Side-chain substitutions in a minibinder against NuoE

The target is NuoE, a subunit of the respiratory enzyme NADH-quinone oxidoreductase. Its binding site spans helices, strands and loops, and mixes aromatic and aliphatic side chains with charged ones.

Target sequence: MSAAVQPDSFEFTPENVAEVKKYIARYPEGRQASAILPLLDLAQRQCDGWLPRVALEHVGEILDMALIRIYEIATFYEMYNLEPVGAHMVRVCTTTPCQLCGASGILDACRDELGVEVGGTSADGKFTLKEFECLGACVNAPIVWIDDDYYEDLDTDRIRDILKRFRAGETPKPGPQTGRQNSAPASGVTTLKDVGGE

Starting minibinder, 80 residues: GNFDYKEFEDEELDRRLVDFAEDFYERFKDSGKSDRELYREYLKEMYRFLNEMRKEGYSSSERYKMRLFLIQLFFYLFLN

A model of the two together, with the target as the first chain:
């Protein structure tokens, strides 16, 4: 129940060592610490989506950065996870502008559909649910950020369908969820007669 | 400084990403905003930029790399 199990050691694989050197080389002499972000991402990918303490320490040794500084960076940016996570990160924007667009209902639908509380990971290991601040980008619609993509113009039915498709191993089209017309005309156009029965 | 960079095999794409970050930097470098406030503004503009990339047909994996690189440029320009 307490803290996640921490590995005893971490080293980049030989393949990733090559990437580390490439990232560091991108920056002028004296500015190599700017490589911290891609190095943390690389370490996170090697550690199944999260950063154990030893990985943070190792990156700090490579860049000659104090551990406290590494933690400041890892907690400042939203893409880093300091505890084990599910295969898909589901982040719901709950700032005040998004609340005016219905974000509370979206968050409730996500909790219900995924079977988790905010901050939790589903029992099947497929999803982690978090809140985030969209920082004004969601003025016109509720937004959910799943992995690398934003899903916009959401309502509770749309987000439930998206999550079910992710659970089935699909990757729904991101972006606005209204007005899509990529379907074949005979199959997708004008579903006003779509009678679900009950 | 002299940022010698190549993240993608597409020089024009790399330039567009750098131009995005440098344009943001020039507009905000003397704003007096806190690091958190600057990052908030950057994410707002970055969200719109990456949505345009999605419309241009870039894959989810490609856009993730773009996002990471753009945040890396933010750190380099403002916080380093």
């Amino acid at each position: 129940m307490s803290a996640a199990v921490q590995p005893d050691s971490f080293e980049f694989t030989p393949e990733n060592v090559a990437e580390v050197k490439k990232y560091i080389a991108r920056y002028p002499e004296g500015r190599q610490a700017s490589a911290i972000l891609p190095l943390l991402d690389l370490a996170q990918r090697q550690c199944d989506g999260w950063l154990p303490r030893v990985a943070l320490e190792h990156v700090g040794e490579i860049l000659d950065m104090a551990l406290i500084r590494i933690y400041e960076i890892a907690t400042f940016y939203e893409m880093y996870n300091l505890e084990p996570v599910g295969a898909h990160m589901v982040r719901v924007c709950t700032t005040t502008p998004c609340q005016l667009c219905g974000a509370s209902g979206i968050l409730d639908a996500c909790r219900d559909e995924l079977g988790v509380e905010v901050g939790g990971t589903s029992a099947d290991g497929k999803f982690t649910l978090k809140e985030f601040e969209c920082l004004g980008a969601c003025v016109n619609a509720p937004i959910v950020w799943i992995d690398d993509d934003y899903y916009e113009d959401l309502d509770t039915d749309r987000i439930r369908d998206i999550l079910k498709r992710f659970r089935a191993g699909e990757t729904p089209k991101p972006g606005p969820q209204t007005g899509r017309q990529n379907s074949a005309p005979a199959s997708g156009v004008t579903t006003l007669k779509d009678v679900g029965g009950e | 400084g002299n940022f010698d960079y190549k993240e993608f095999e597409d020089e024009e794409l790399d330039r567009r990403l750098v131009d995005f970050a440098e344009d943001f930097y020039e507009r905000f470098k003397d704003s007096g905003k806190s690091d958190r406030e600057l990052y908030r503004e950057y994410l707002k503009e970055m969200y719109r930029f990456l949505n345009e990339m999605r419309k241009e047909g870039y894959s989810s994996s490609e856009r993730y790399k773009m996002r990471l690189f753009l945040i890396q440029l933010f750190f380099y320009l403002f916080l380093n």

All structures and changes in binding described here are computed, not measured. Each mutant of the binder is made from, and compared with, the baseline, meaning the best design so far.

1. Q: What do Tyr39Arg in helix 2 and Tyr76Met in helix 3 do together?
A: Computed binding goes down sharply. In the baseline, Tyr39 lies against target Phe76 and Tyr77 and hydrogen-bonds to Glu78, while Tyr76 nestles among target Tyr27, Pro28, Arg31 and Ser34. The mutant cannot be placed reliably on the target. Either ring, or both, may be an anchor.

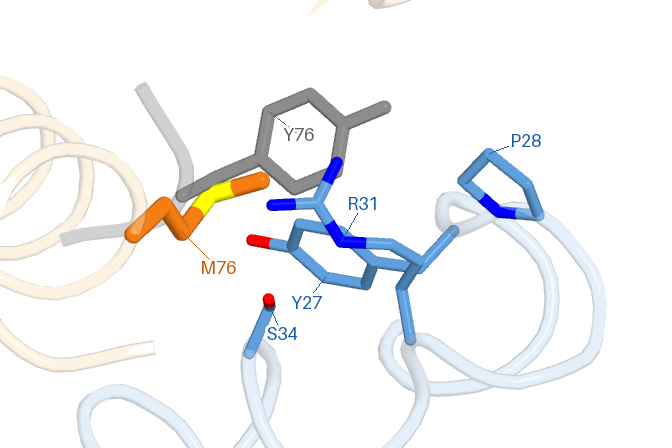
Tyr76Met, with the old side chain in gray, the new one in orange, and target Tyr27, Pro28, Arg31 and Ser34 in blue. These views use one predicted model apiece and draw its polar contacts as dashes; only those that persist from model to model count as bonds in the text.

2. Q: How does Tyr5Trp, in the N-terminal loop, fare?
A: Predicted binding is essentially unchanged, and the baseline stays. Tyrosine has no lasting partner, whereas tryptophan reaches target Arg26 and Tyr27. Binder Phe3 loses its contact with that same Tyr27, so one ring may simply stand in for another.

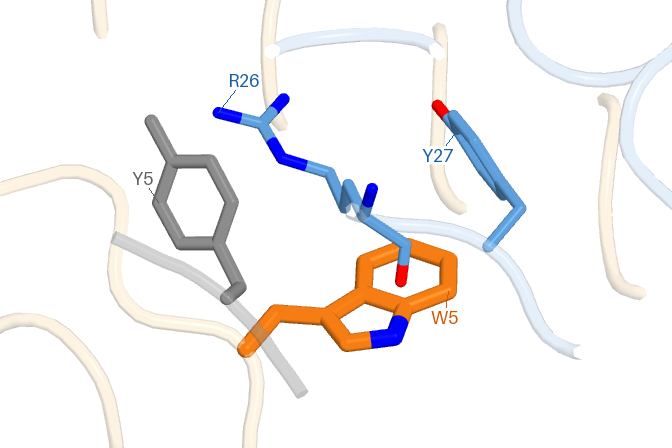
Tyr5Trp beside target Arg26 and Tyr27.

3. Q: What follows from Tyr5Met with Tyr39Phe?
A: Predicted binding is greatly reduced. Position 5 makes no steady contact before or after. Phe39 still meets target Phe76 and Tyr77 but lacks the hydroxyl that bonds to Glu78, and binder Tyr76 slips from target Pro28 and Ser34. The missing hydrogen bond is a likely cause, though the pair does not isolate it.

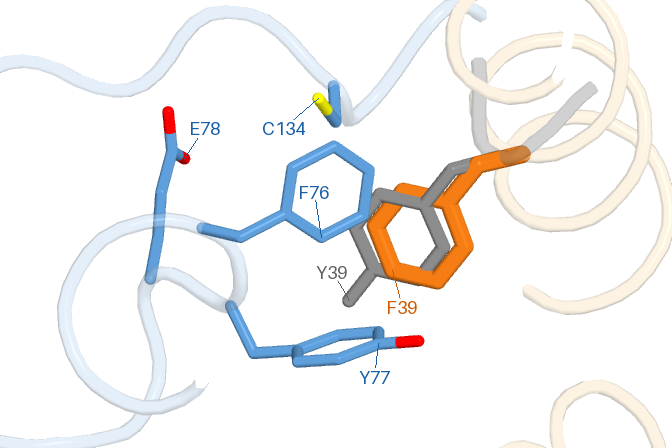
Tyr39Phe with target Phe76, Tyr77, Glu78 and Cys134.

4. Q: What does Asn80Glu do at the C-terminus?
A: Computed binding stays about level, so asparagine remains. A hydrogen bond to target Ser34 gives way to a salt bridge with target Arg31, apparently an even trade.

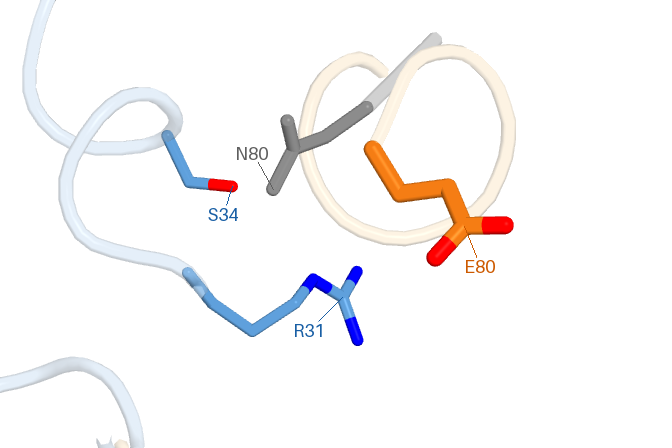
Asn80Glu near target Arg31 and Ser34.

5. Q: How does helix 3 respond to Arg67Phe and Tyr76Val?
A: The pair is computed to be unfavorable. Arg67 forms a salt bridge with target Glu78 and leans on Trp145, and phenylalanine exchanges these for target Met79. Val76 only grazes target Tyr27 and Ser34, where tyrosine fits closely. Both the lost charge and the lost ring could contribute.

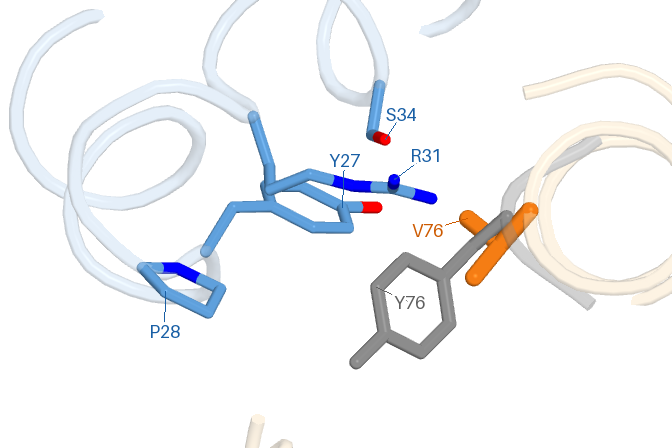
Tyr76Val with target Tyr27, Pro28, Arg31 and Ser34.

6. Q: What about Arg36Trp in helix 2 with Tyr64Glu in helix 3?
A: Computed binding goes down. Either residue at 36 rests on target Phe76. Tyr64 hydrogen-bonds to target Asp41, whereas glutamate brings a negative charge close to both Asp41 and Asp148. That repulsion plausibly outweighs its new salt bridge with target Arg45.

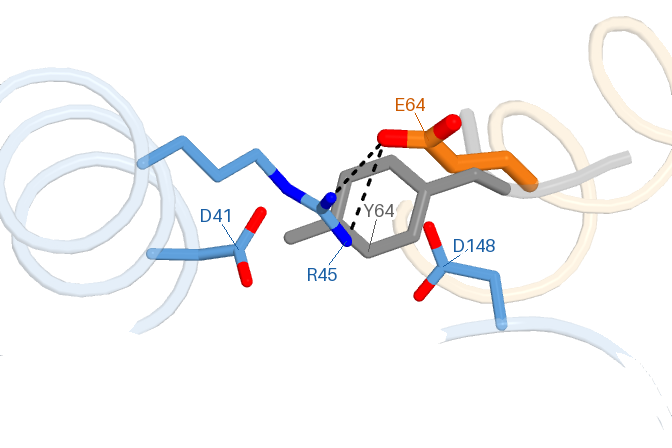
Tyr64Glu among target Asp41, Arg45 and Asp148.

7. Q: What is the effect of Asp35Leu in helix 2?
A: Predicted binding is reduced. Both side chains merely brush target Phe76. Binder Tyr76 loses touch with target Ser34, but that also happens without cost in mutant 2, so the contacts leave this result unexplained.

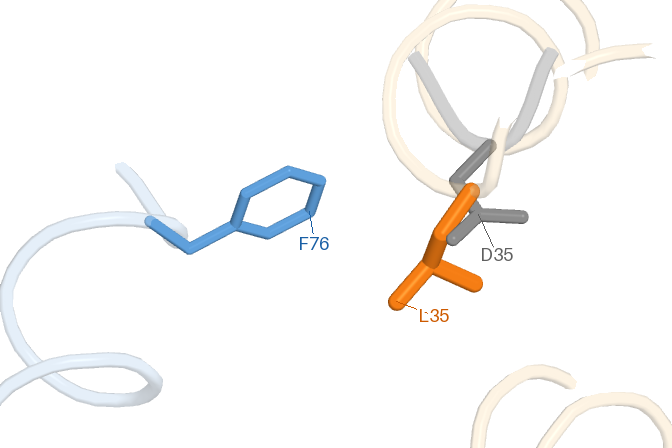
Asp35Leu next to target Phe76.

8. Q: What happens with Tyr39Val and Ile71Val?
A: The combination is computed to be strongly unfavorable, and no dependable bound structure emerges. Valine at 39 has neither the ring for target Phe76 and Tyr77 nor the hydroxyl for Glu78. At 71, in helix 3, it shortens a side chain that sits against target Tyr77 and Met79. The two effects cannot be separated.

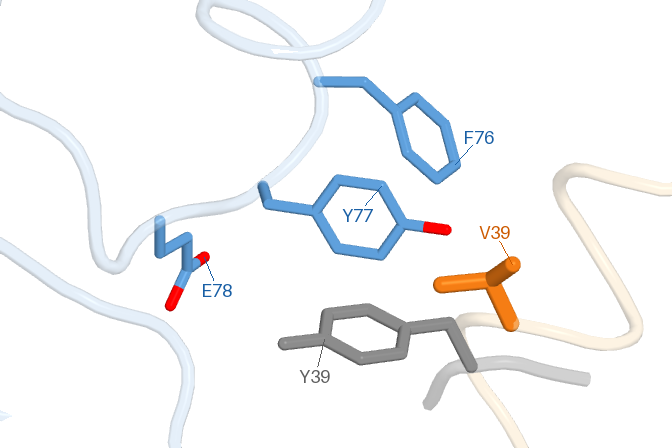
Tyr39Val with target Phe76, Tyr77 and Glu78.

9. Q: And Tyr39Pro on its own?
A: Computed binding goes far down, and the binder's placement is again uncertain. Position 39 alone is responsible here, but besides removing tyrosine's ring and hydrogen bond, proline may distort helix 2.

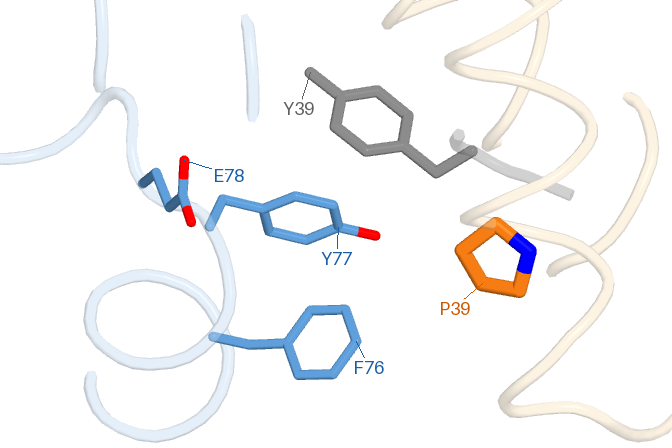
Tyr39Pro with target Phe76, Tyr77 and Glu78.

10. Q: What does Phe75His do in helix 3?
A: Predicted binding is improved, and this mutant becomes the baseline. Phenylalanine contacts target Ser34, Ile36, Leu37 and Ile73. Histidine keeps Leu37 and Ile73, and both touches and hydrogen-bonds to target Tyr77. Nearby, binder Asp35 and Leu79 settle against target Phe76, and binder Arg36 bonds to its backbone. A smaller ring with a polar edge seems to suit this spot.

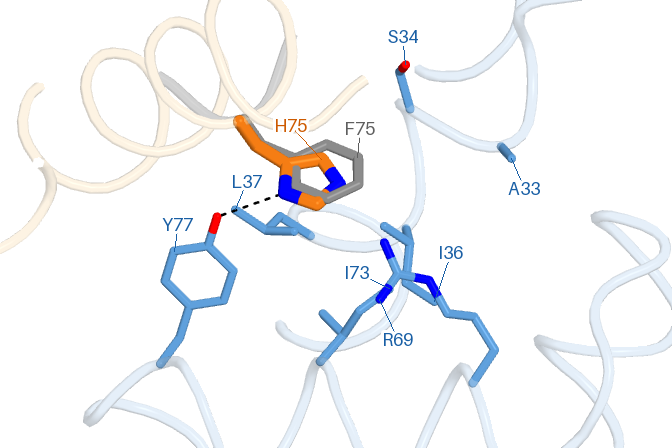
Phe75His amid target Ser34, Ile36, Leu37, Ile73, Tyr77 and their neighbors.

11. Q: How do Phe3His and Glu7Lys, both in the N-terminal loop, fare?
A: Computed binding hardly moves, and neither is kept. Phe3's contacts with target Arg26 and Tyr27 disappear, as does Glu7's salt bridge to Arg26. The binder shifts, bringing its His75 to target Ile36 and its Tyr76 to target Ser34. The loop may matter little, or the new contacts may compensate.

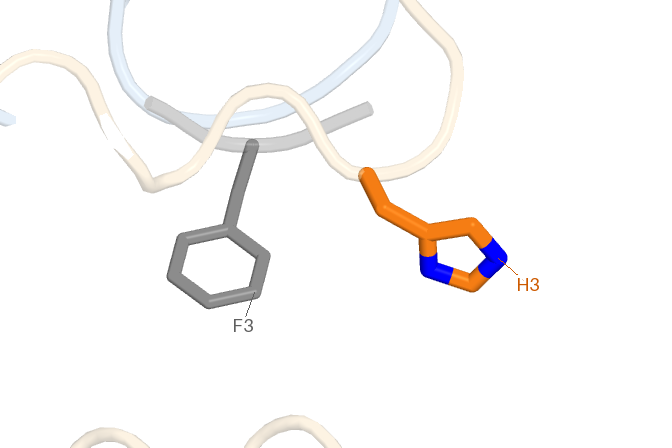
Phe3His, with the old binder laid onto the new pose and no target residue near enough to draw.

12. Q: What comes of Asp35Pro and Arg40Met in helix 2?
A: Predicted binding is about the same, and the baseline stands. Proline has less contact with target Phe76 than aspartate now has. Methionine trades Arg40's salt bridge with target Glu133 for nonpolar contact with Leu135, suggesting that the bridge is replaceable. Proline may be tolerated because position 35 lies near the start of the helix.

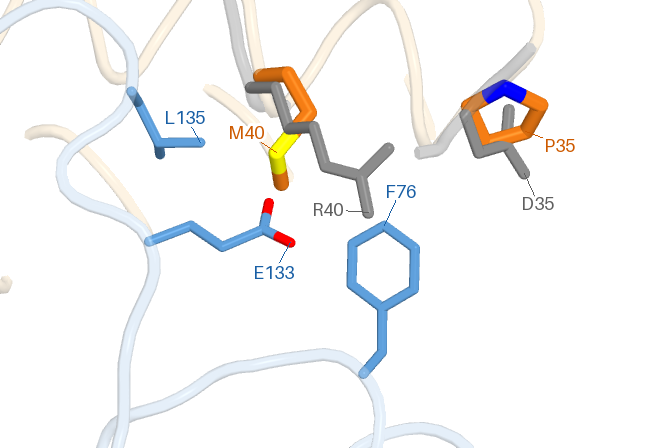
Arg40Met and Asp35Pro with target Phe76, Glu133 and Leu135.

13. Q: What about Asn51Ser in helix 2 with Tyr64Val?
A: Computed binding goes up, and both substitutions enter the baseline. Position 51 only skims the target around Asn140, before and after. Val64 gives up tyrosine's hydrogen bond to target Asp41 and tucks against Trp145, Asp148, Asp149 and Tyr150, while binder Arg54 gains a hydrogen bond to target Asn140. A compact, uncharged side chain may fit this patch better than tyrosine or glutamate, although Ser51 could share the credit.

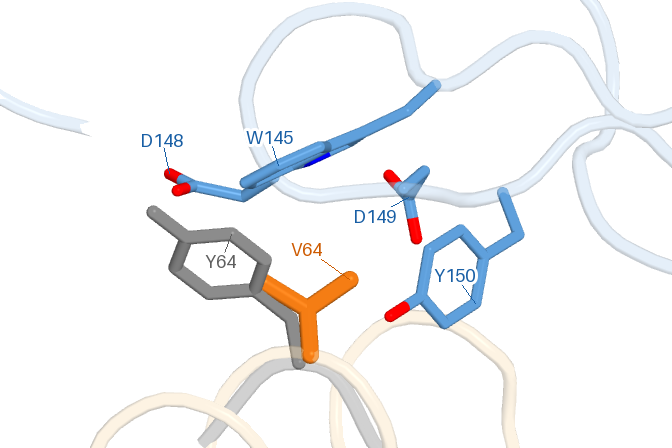
Tyr64Val with target Trp145, Asp148, Asp149 and Tyr150, the old binder laid onto the new pose.

14. Q: What does Asn2Asp do in the N-terminal loop?
A: It leaves predicted binding practically unchanged and is not carried forward. Aspartate sits closer against target Pro28 than asparagine does, and binder Gln72 gains a hydrogen bond to target Arg26, with no evident benefit.

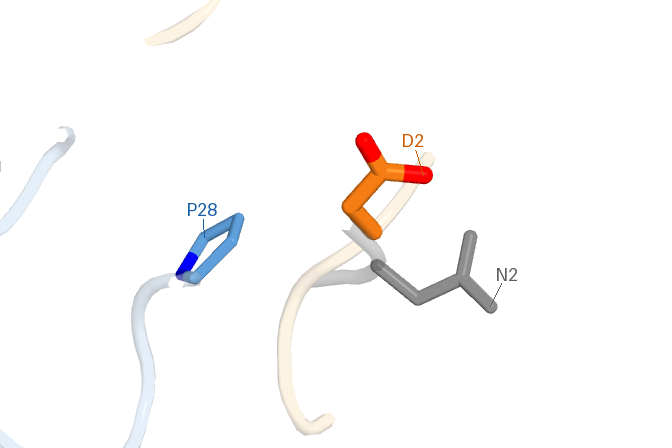
Asn2Asp beside target Pro28.

15. Q: What results from Arg40Asn in helix 2 with Leu68Phe in helix 3?
A: The pair is computed to be favorable and joins the baseline. Leucine scarcely reaches target Met79, whereas phenylalanine lies against Leu37, Pro38, Asp41 and Met79. Asn40 drops the salt bridge to target Glu133 and most of the contact with Leu135. Fuller packing at 68 is the likelier explanation, but neither substitution is tested alone.

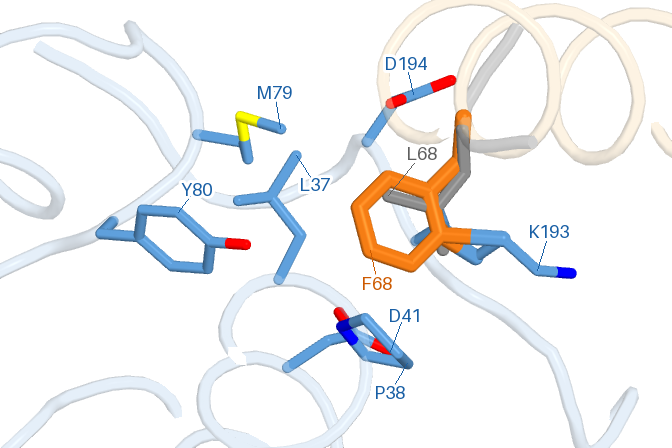
Leu68Phe with target Leu37, Pro38, Asp41, Met79 and surrounding residues.

16. Q: How do Phe3Leu and Arg67Tyr fare together?
A: Computed binding holds roughly steady, so the baseline is retained. Leu3 lets go of target Arg26 and Tyr27. Tyr67 replaces the salt bridge to target Glu78 with a hydrogen bond, stays against Trp145 and adds Met79. Set beside phenylalanine in mutant 5, this hints that a polar partner for Glu78 matters more than a positive charge.

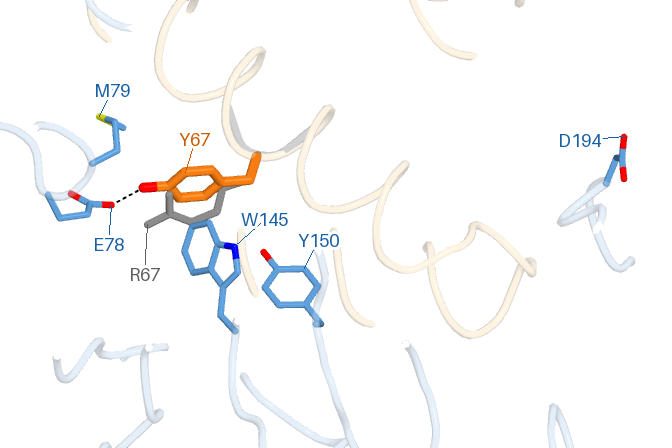
Arg67Tyr with target Glu78, Met79, Trp145, Tyr150 and Asp194.

The best design overall is mutant 15, which carries Arg40Asn, Asn51Ser, Tyr64Val, Leu68Phe and Phe75His. Its predicted binding is greatly improved over the start.

Final sequence: GNFDYKEFEDEELDRRLVDFAEDFYERFKDSGKSDRELYNEYLKEMYRFLSEMRKEGYSSSERVKMRFFLIQLFHYLFLN

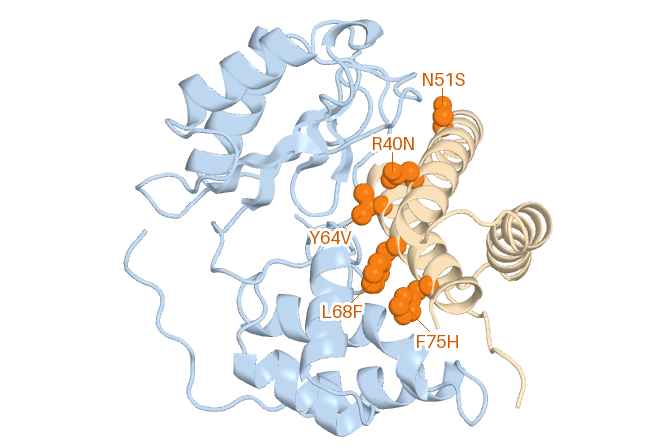
The final complex, with the target in pale blue, the binder in pale orange and the side chains that differ from the start as orange spheres.

Against NuoE, the predictions favor an interface carried by binder helices 2 and 3. They point most strongly to tyrosine at 39, with its ring on target Phe76 and Tyr77 and its hydroxyl on Glu78. At 75 they prefer histidine, which bonds to target Tyr77, over phenylalanine. On the weaker evidence of paired substitutions, they favor a compact nonpolar residue at binder position 64, a hydrogen-bond donor such as arginine or tyrosine at 67, phenylalanine at 68, and keeping Ile71 and Tyr76.

The binder's N-terminal loop and positions 40 and 80 appear tolerant of change. The predictions argue against replacing Tyr39, even with phenylalanine, against leucine at 35, and, more tentatively, against shrinking Tyr76 or placing a negative charge at 64 beside target Asp41 and Asp148.